# Side-chain replacements in a minibinder against a bacterial GNAT family N-acetyltransferase

The binder covers the exposed edge of a β-sheet, the flanking helices and the N-terminus of its target, a bacterial GNAT family N-acetyltransferase.

Target sequence: MLALVALINASYRTPSNKPGWTDEREFLEGARTNSAALGAELATGRYLIGRHADGPIAACARLALEKDGAWYVGSVAVKTAQQGRGTGREILTEVERQARAADVPALRISVINLRHELIAWYERRSFVRTGESEPFPYDDPSVGRPLRDDLSLVKLEMPL

Starting binder, 63 residues: QLKFIELYREEKDGKTYIYAFLEKTGTSYAKKGDLYFYKKKGDKEFKQIKDEKLIKKAEKIFN

The binder's first strand pairs with target Tyr47, Ile49 and Arg51, while its C-terminus meets the target's N-terminus. All structures here are predicted, and every binding outcome is computed from them rather than measured. Each candidate is made from and compared with the incumbent, the best design so far. Replacements always refer to binder positions.

## Gln1Phe and Leu7Ala

As a result of Gln1Phe and Leu7Ala, predicted affinity falls sharply, and no reliable complex emerges. Gln1 only grazes the target, whereas Leu7 packs against target Leu42 and Ile49. Losing that hydrophobic bulk is a plausible cause, but the two replacements cannot be separated.

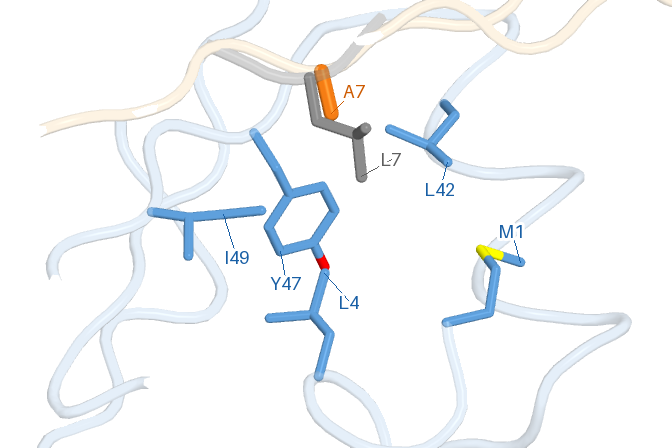
Leu7Ala near target Leu42, Tyr47 and Ile49, with the old side chain gray, the new one orange and target residues blue. The close-ups each come from a single predicted structure, whose polar contacts are dashed; the text goes by what most predictions agree on, which may be fewer bonds.

## Leu2His

If Leu2His is introduced, binding is predicted to weaken greatly. Leu2, in the loop before the first strand, rests against target Gly50, Arg51, His52 and Glu90. The histidine candidate cannot be placed with confidence; a rigid, polar ring may suit this niche poorly.

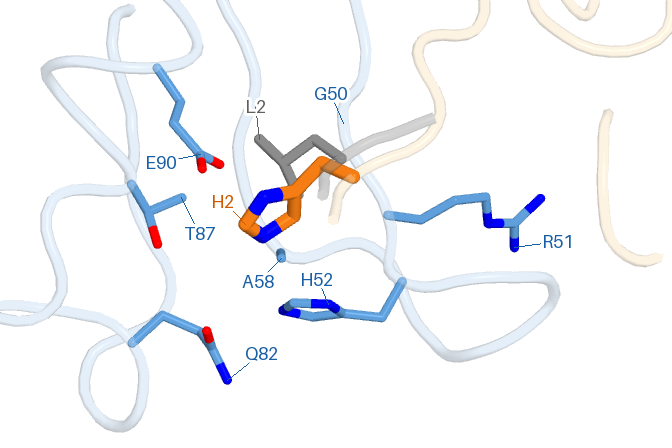
Leu2His near target Gly50, Arg51, His52 and Glu90.

## Leu7Phe

After Leu7Phe, modelled affinity is lower. Phenylalanine keeps the backbone hydrogen bond to target Tyr47 and the packing on Ile49, but loses Leu42. In this background, a flat ring seems to fit less well than a branched aliphatic chain.

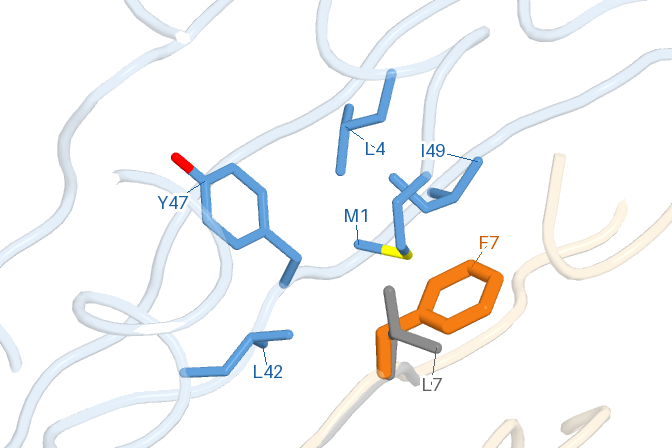
Leu7Phe near target Leu42, Tyr47 and Ile49.

## Glu6Val

The prediction for Glu6Val is much worse binding. Glu6, on the first strand, packs against target Arg46 and forms a salt bridge with it. Valine offers arginine no polar partner, which may be why no dependable binding mode is found.

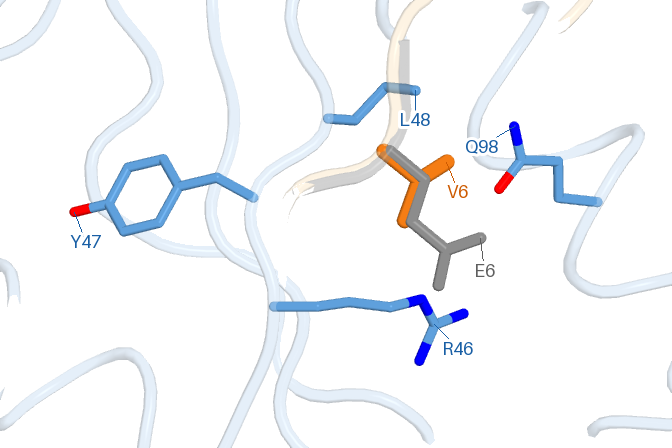
Glu6Val near target Arg46, Tyr47 and Leu48.

## Ile5Thr and Lys60Ile

The binder with Ile5Thr and Lys60Ile is expected to bind more tightly and becomes the incumbent. Thr5 keeps the backbone hydrogen bond to target Ile49. In the binder's helix, Ile60 brushes target Arg51, where lysine has no steady contact. These small differences do not explain the gain or show which replacement supplies it.

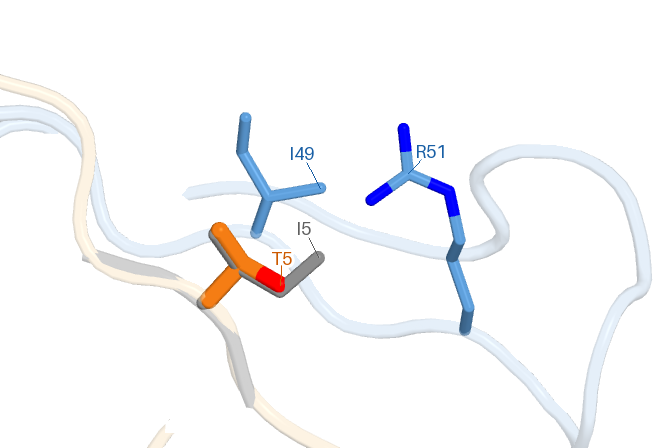
Ile5Thr near target Ile49 and Arg51.

## Leu2Tyr

As a result of Leu2Tyr, computed affinity decreases. Tyrosine keeps leucine's packing partners, which now include target Thr87, and hydrogen-bonds to His52 and Thr87. Binder Tyr8 also reaches target Arg46, while the backbone bond to Glu90 disappears. The added contacts may not repay the cost of accommodating a ring.

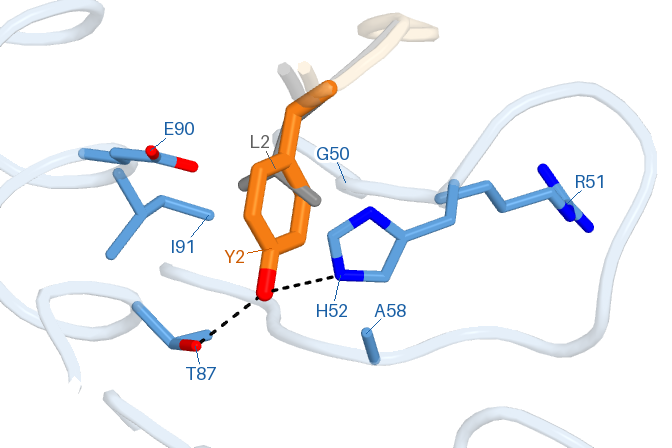
Leu2Tyr near target His52, Thr87 and Glu90.

## Leu2Phe

If Leu2Phe is introduced, modelled binding weakens. The ring reaches target Ala58 but loses Glu90 altogether, and binder Tyr8 again meets target Arg46. Since phenylalanine has no hydroxyl, ring shape is a likelier shared problem at this position than polarity.

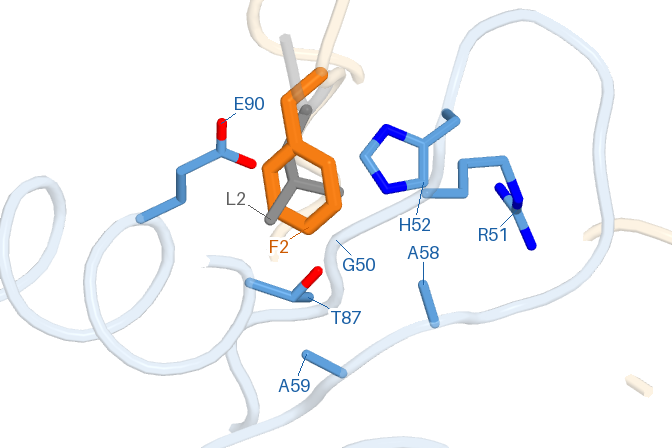
Leu2Phe near target His52, Ala58 and Glu90.

## Glu6Ser

After Glu6Ser, predicted affinity is higher, and this candidate becomes the incumbent. A hydrogen bond to target Arg46 replaces the salt bridge. Binder Tyr8 now packs on that arginine, while binder Leu2 leaves target Thr87. Set against valine, serine suggests that a polar partner matters here but a charge is unnecessary.

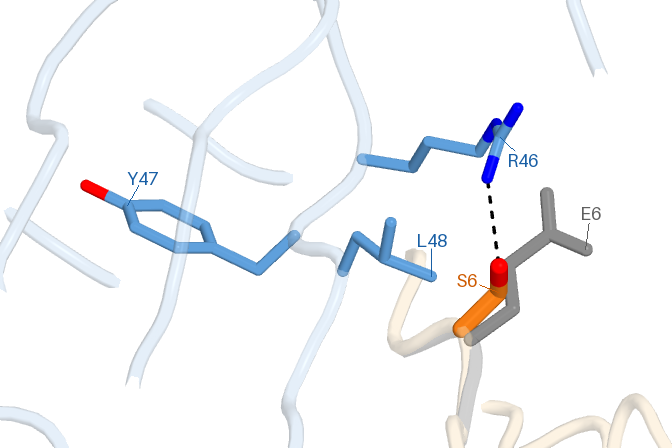
Glu6Ser near target Arg46, Tyr47 and Leu48.

## Leu7Ile

Leu7Ile likely leaves binding unchanged in the model, so the incumbent stays. Isoleucine retains the packing on target Leu42 and Ile49 and the backbone bond to Tyr47. This hydrophobic patch apparently accepts either branching pattern.

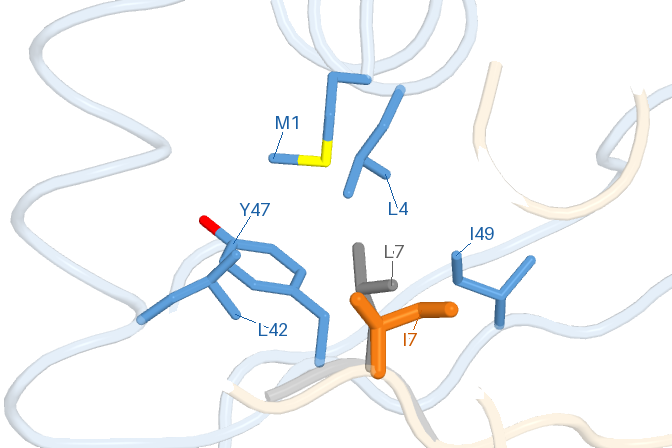
Leu7Ile near target Leu42, Tyr47 and Ile49.

## Thr5Ile and Leu7Phe

The binder with Thr5Ile and Leu7Phe is predicted to bind about as well as the incumbent, and is not kept. Phe7 again loses target Leu42, while Ile5 adds packing on target Ile49. That may offset the loss, although the background has also changed since Leu7Phe was tried alone.

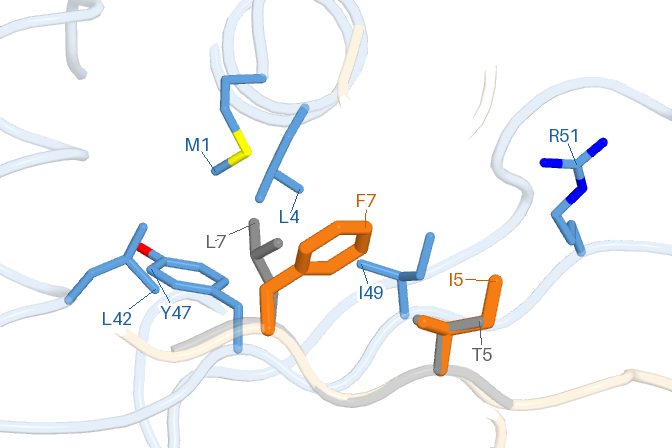
Thr5Ile and Leu7Phe near target Leu42, Ile49 and Arg51.

## Asn63Asp

With Asn63Asp, computed affinity holds. In the incumbent, the terminal Asn63 makes a backbone hydrogen bond to target Met1. Aspartate extends this bonding to target Leu2 and Ala3 and packs on Ala3. Contacts between chain ends may be too mobile to add much.

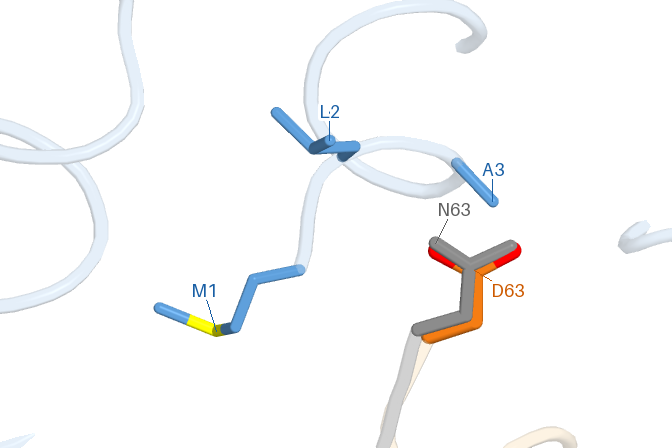
Asn63Asp near target Met1, Leu2 and Ala3.

## Gln1Ser and Asn63Asp

If Gln1Ser and Asn63Asp are introduced together, binding is expected to stay about the same. Like glutamine, Ser1 only skims target Arg51, His52 and Glu90. Asp63 repeats its extended backbone bonding, again without evident benefit.

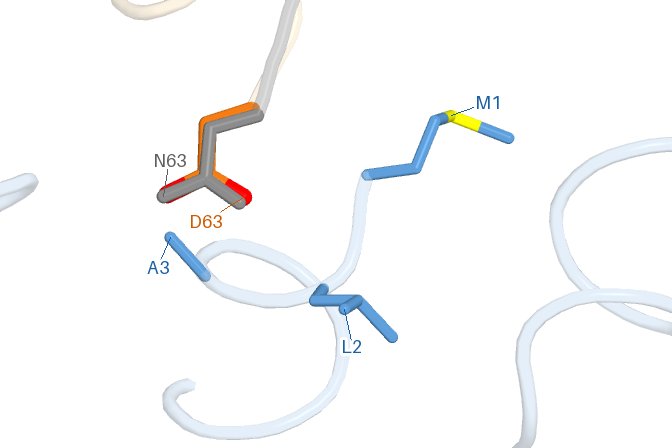
Asn63Asp near target Met1, Leu2 and Ala3.

## Gln1Ser and Lys31Leu

After Gln1Ser and Lys31Leu, modelled affinity is essentially the same. Ser1 remains peripheral, and position 31, on the binder's third strand, makes no lasting target contact as either lysine or leucine.

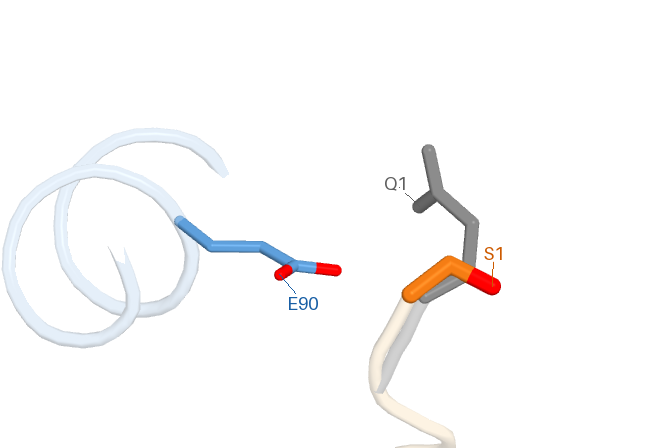
Gln1Ser near target Glu90.

## Arg9Asn and Asn63Ile

The forecast for Arg9Asn with Asn63Ile is worse binding. Arg9, on the first strand, packs on target Leu42 and Ala43 and hydrogen-bonds to the backbone of Gly39. The shorter asparagine keeps only Leu42. Ile63 retains the bond to target Met1 and adds packing on Ala3, so position 9 is the likelier cause, though it is not isolated.

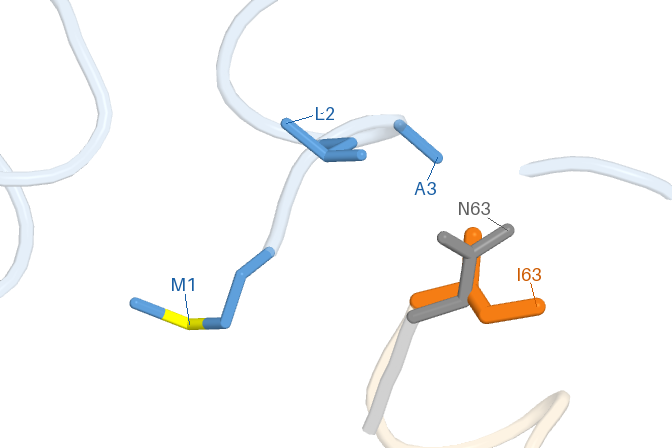
Asn63Ile near target Met1, Leu2 and Ala3.

## Leu2Met

The binder with Leu2Met should, by prediction, match the incumbent. Methionine keeps leucine's packing partners and adds target Thr87. Its backbone bond to target Glu90 is lost, as is binder Phe4's packing there. That bond therefore looks dispensable, and a flexible chain seems to fit where rings do not.

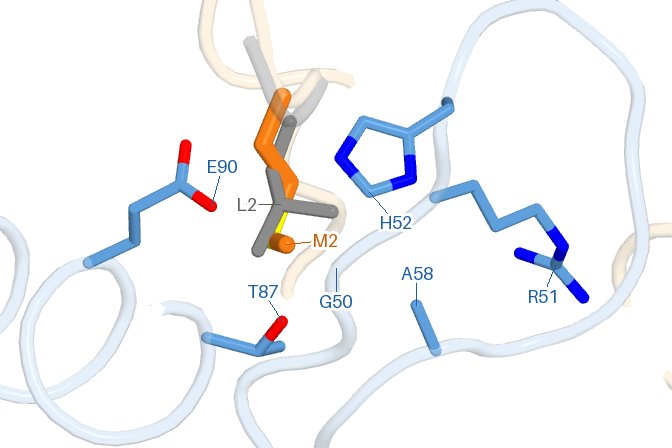
Leu2Met near target His52, Thr87 and Glu90.

## Arg9Trp

As a result of Arg9Trp, predicted affinity drops steeply. Tryptophan still packs on target Leu42 and Ala43 but loses the hydrogen bond to Gly39, and binder Leu7 loses target Leu42. Asparagine also lacks the Gly39 bond, which suggests that arginine's long reach and hydrogen-bonding tip matter.

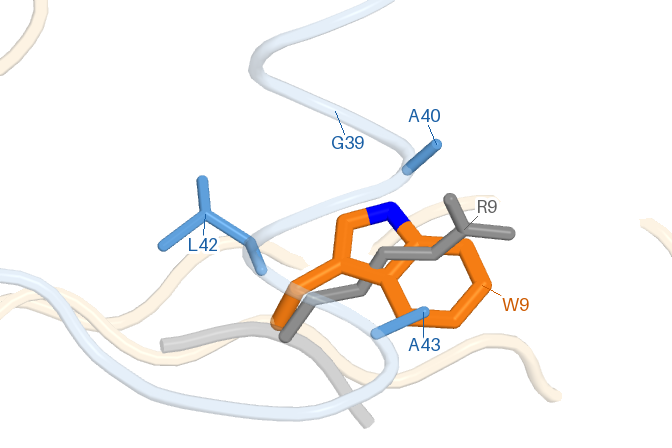
Arg9Trp near target Gly39, Leu42 and Ala43.

## Phe4Ser and Asn63Leu

If Phe4Ser and Asn63Leu are introduced, computed binding weakens markedly. Phe4 lies between the target's strand (Leu48, Gly50) and helix (Glu90, Ile91, Glu94); serine retains only Leu48. Binder Leu2 gains target Ile91 but loses its backbone bond to Glu90. Leu63 keeps the bond to target Met1, so the emptied groove is the probable, though unproven, cause.

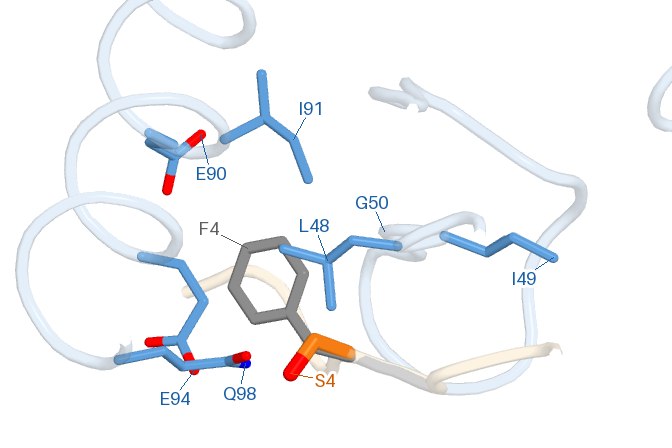
Phe4Ser near target Leu48, Gly50, Ile91 and Glu94.

## Phe4Leu and Ile60Tyr

After Phe4Leu and Ile60Tyr, predicted affinity is about the same. Leu4 keeps only target Leu48 and Glu94, but binder Leu2 picks up target Thr87 and Ile91. Tyr60 packs on target Arg51 and Asp54 and hydrogen-bonds to the backbone of Asp54 and Gly55, while binder Ile61's backbone bonds to target Arg51. These gains may balance a less filled groove.

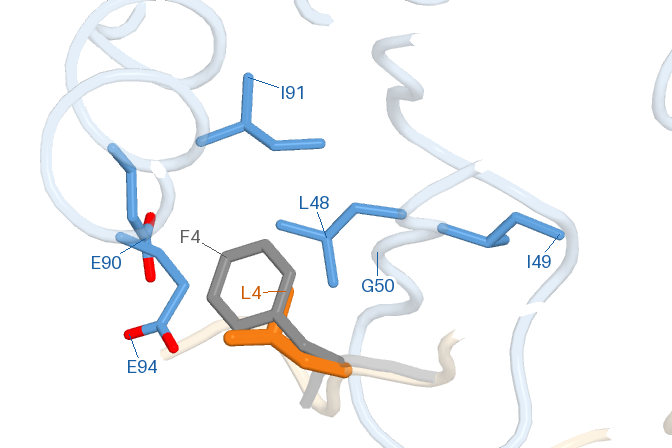
Phe4Leu near target Leu48, Ile91 and Glu94.

## Thr5Tyr

Thr5Tyr likely brings no change in modelled binding. Tyrosine keeps the backbone bond to target Ile49, packs on Ile49 and Arg51, and hydrogen-bonds to Arg51. Binder Glu23 gains target Leu48 and binder Ile60's backbone bonds to target Arg51, but binder Leu7 loses target Leu42. The extra contacts yield no clear net benefit.

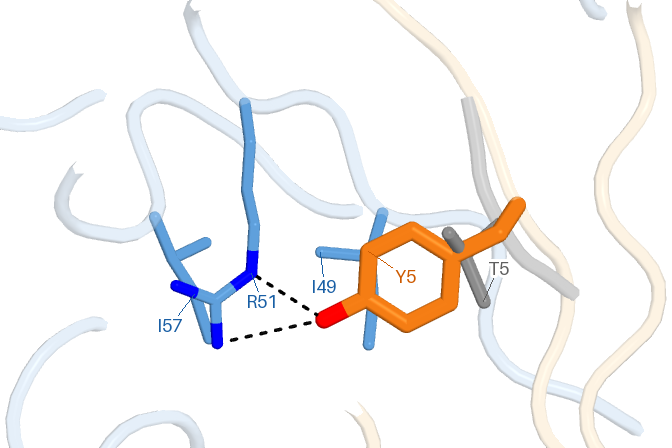
Thr5Tyr near target Ile49, Arg51 and Ile57.

## The resulting design

The best design carries Ile5Thr, Glu6Ser and Lys60Ile. It is predicted to bind far better than the starting binder, with a confidently modelled interface.

Final sequence: QLKFTSLYREEKDGKTYIYAFLEKTGTSYAKKGDLYFYKKKGDKEFKQIKDEKLIKKAEIIFN

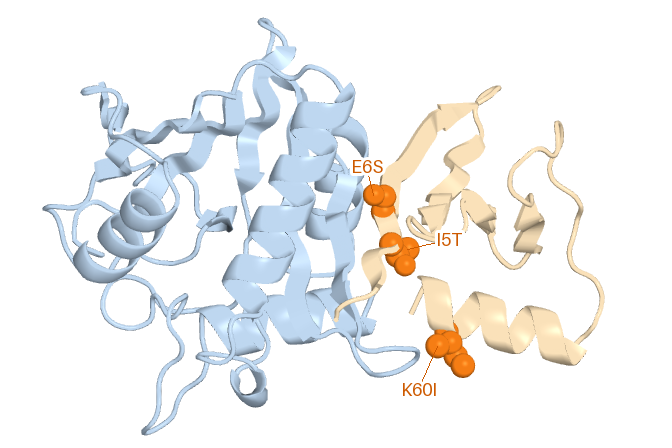
The final complex, with the target pale blue, the binder pale orange and the side chains that differ from the start as orange spheres.

## What the predictions favor

The predictions favor a binder strand paired through positions 3, 5 and 7 with target Arg51, Ile49 and Tyr47, and anchored by side chains at 2, 4, 6, 7 and 9.

Position 2 favors leucine or methionine over any ring tried. Position 4 suits a large hydrophobic residue: phenylalanine, or leucine when accompanied by Tyr60. Position 6 favors a small hydrogen-bonding serine beside target Arg46, with binder Tyr8 packing alongside. Position 7 suits leucine or isoleucine, with phenylalanine breaking even only in a candidate that also carries Ser6 and Ile5. Position 9 favors arginine, which reaches the backbone of target Gly39.

Valine at 6 and tryptophan at 9 are best avoided. So, less certainly, are serine at 4, alanine at 7 and asparagine at 9, which appear only in pairs. Thr5 and Ile60 are favored together, although position 5 also accepts tyrosine. Additional contacts at position 5 or the C-terminus do not in themselves raise predicted affinity.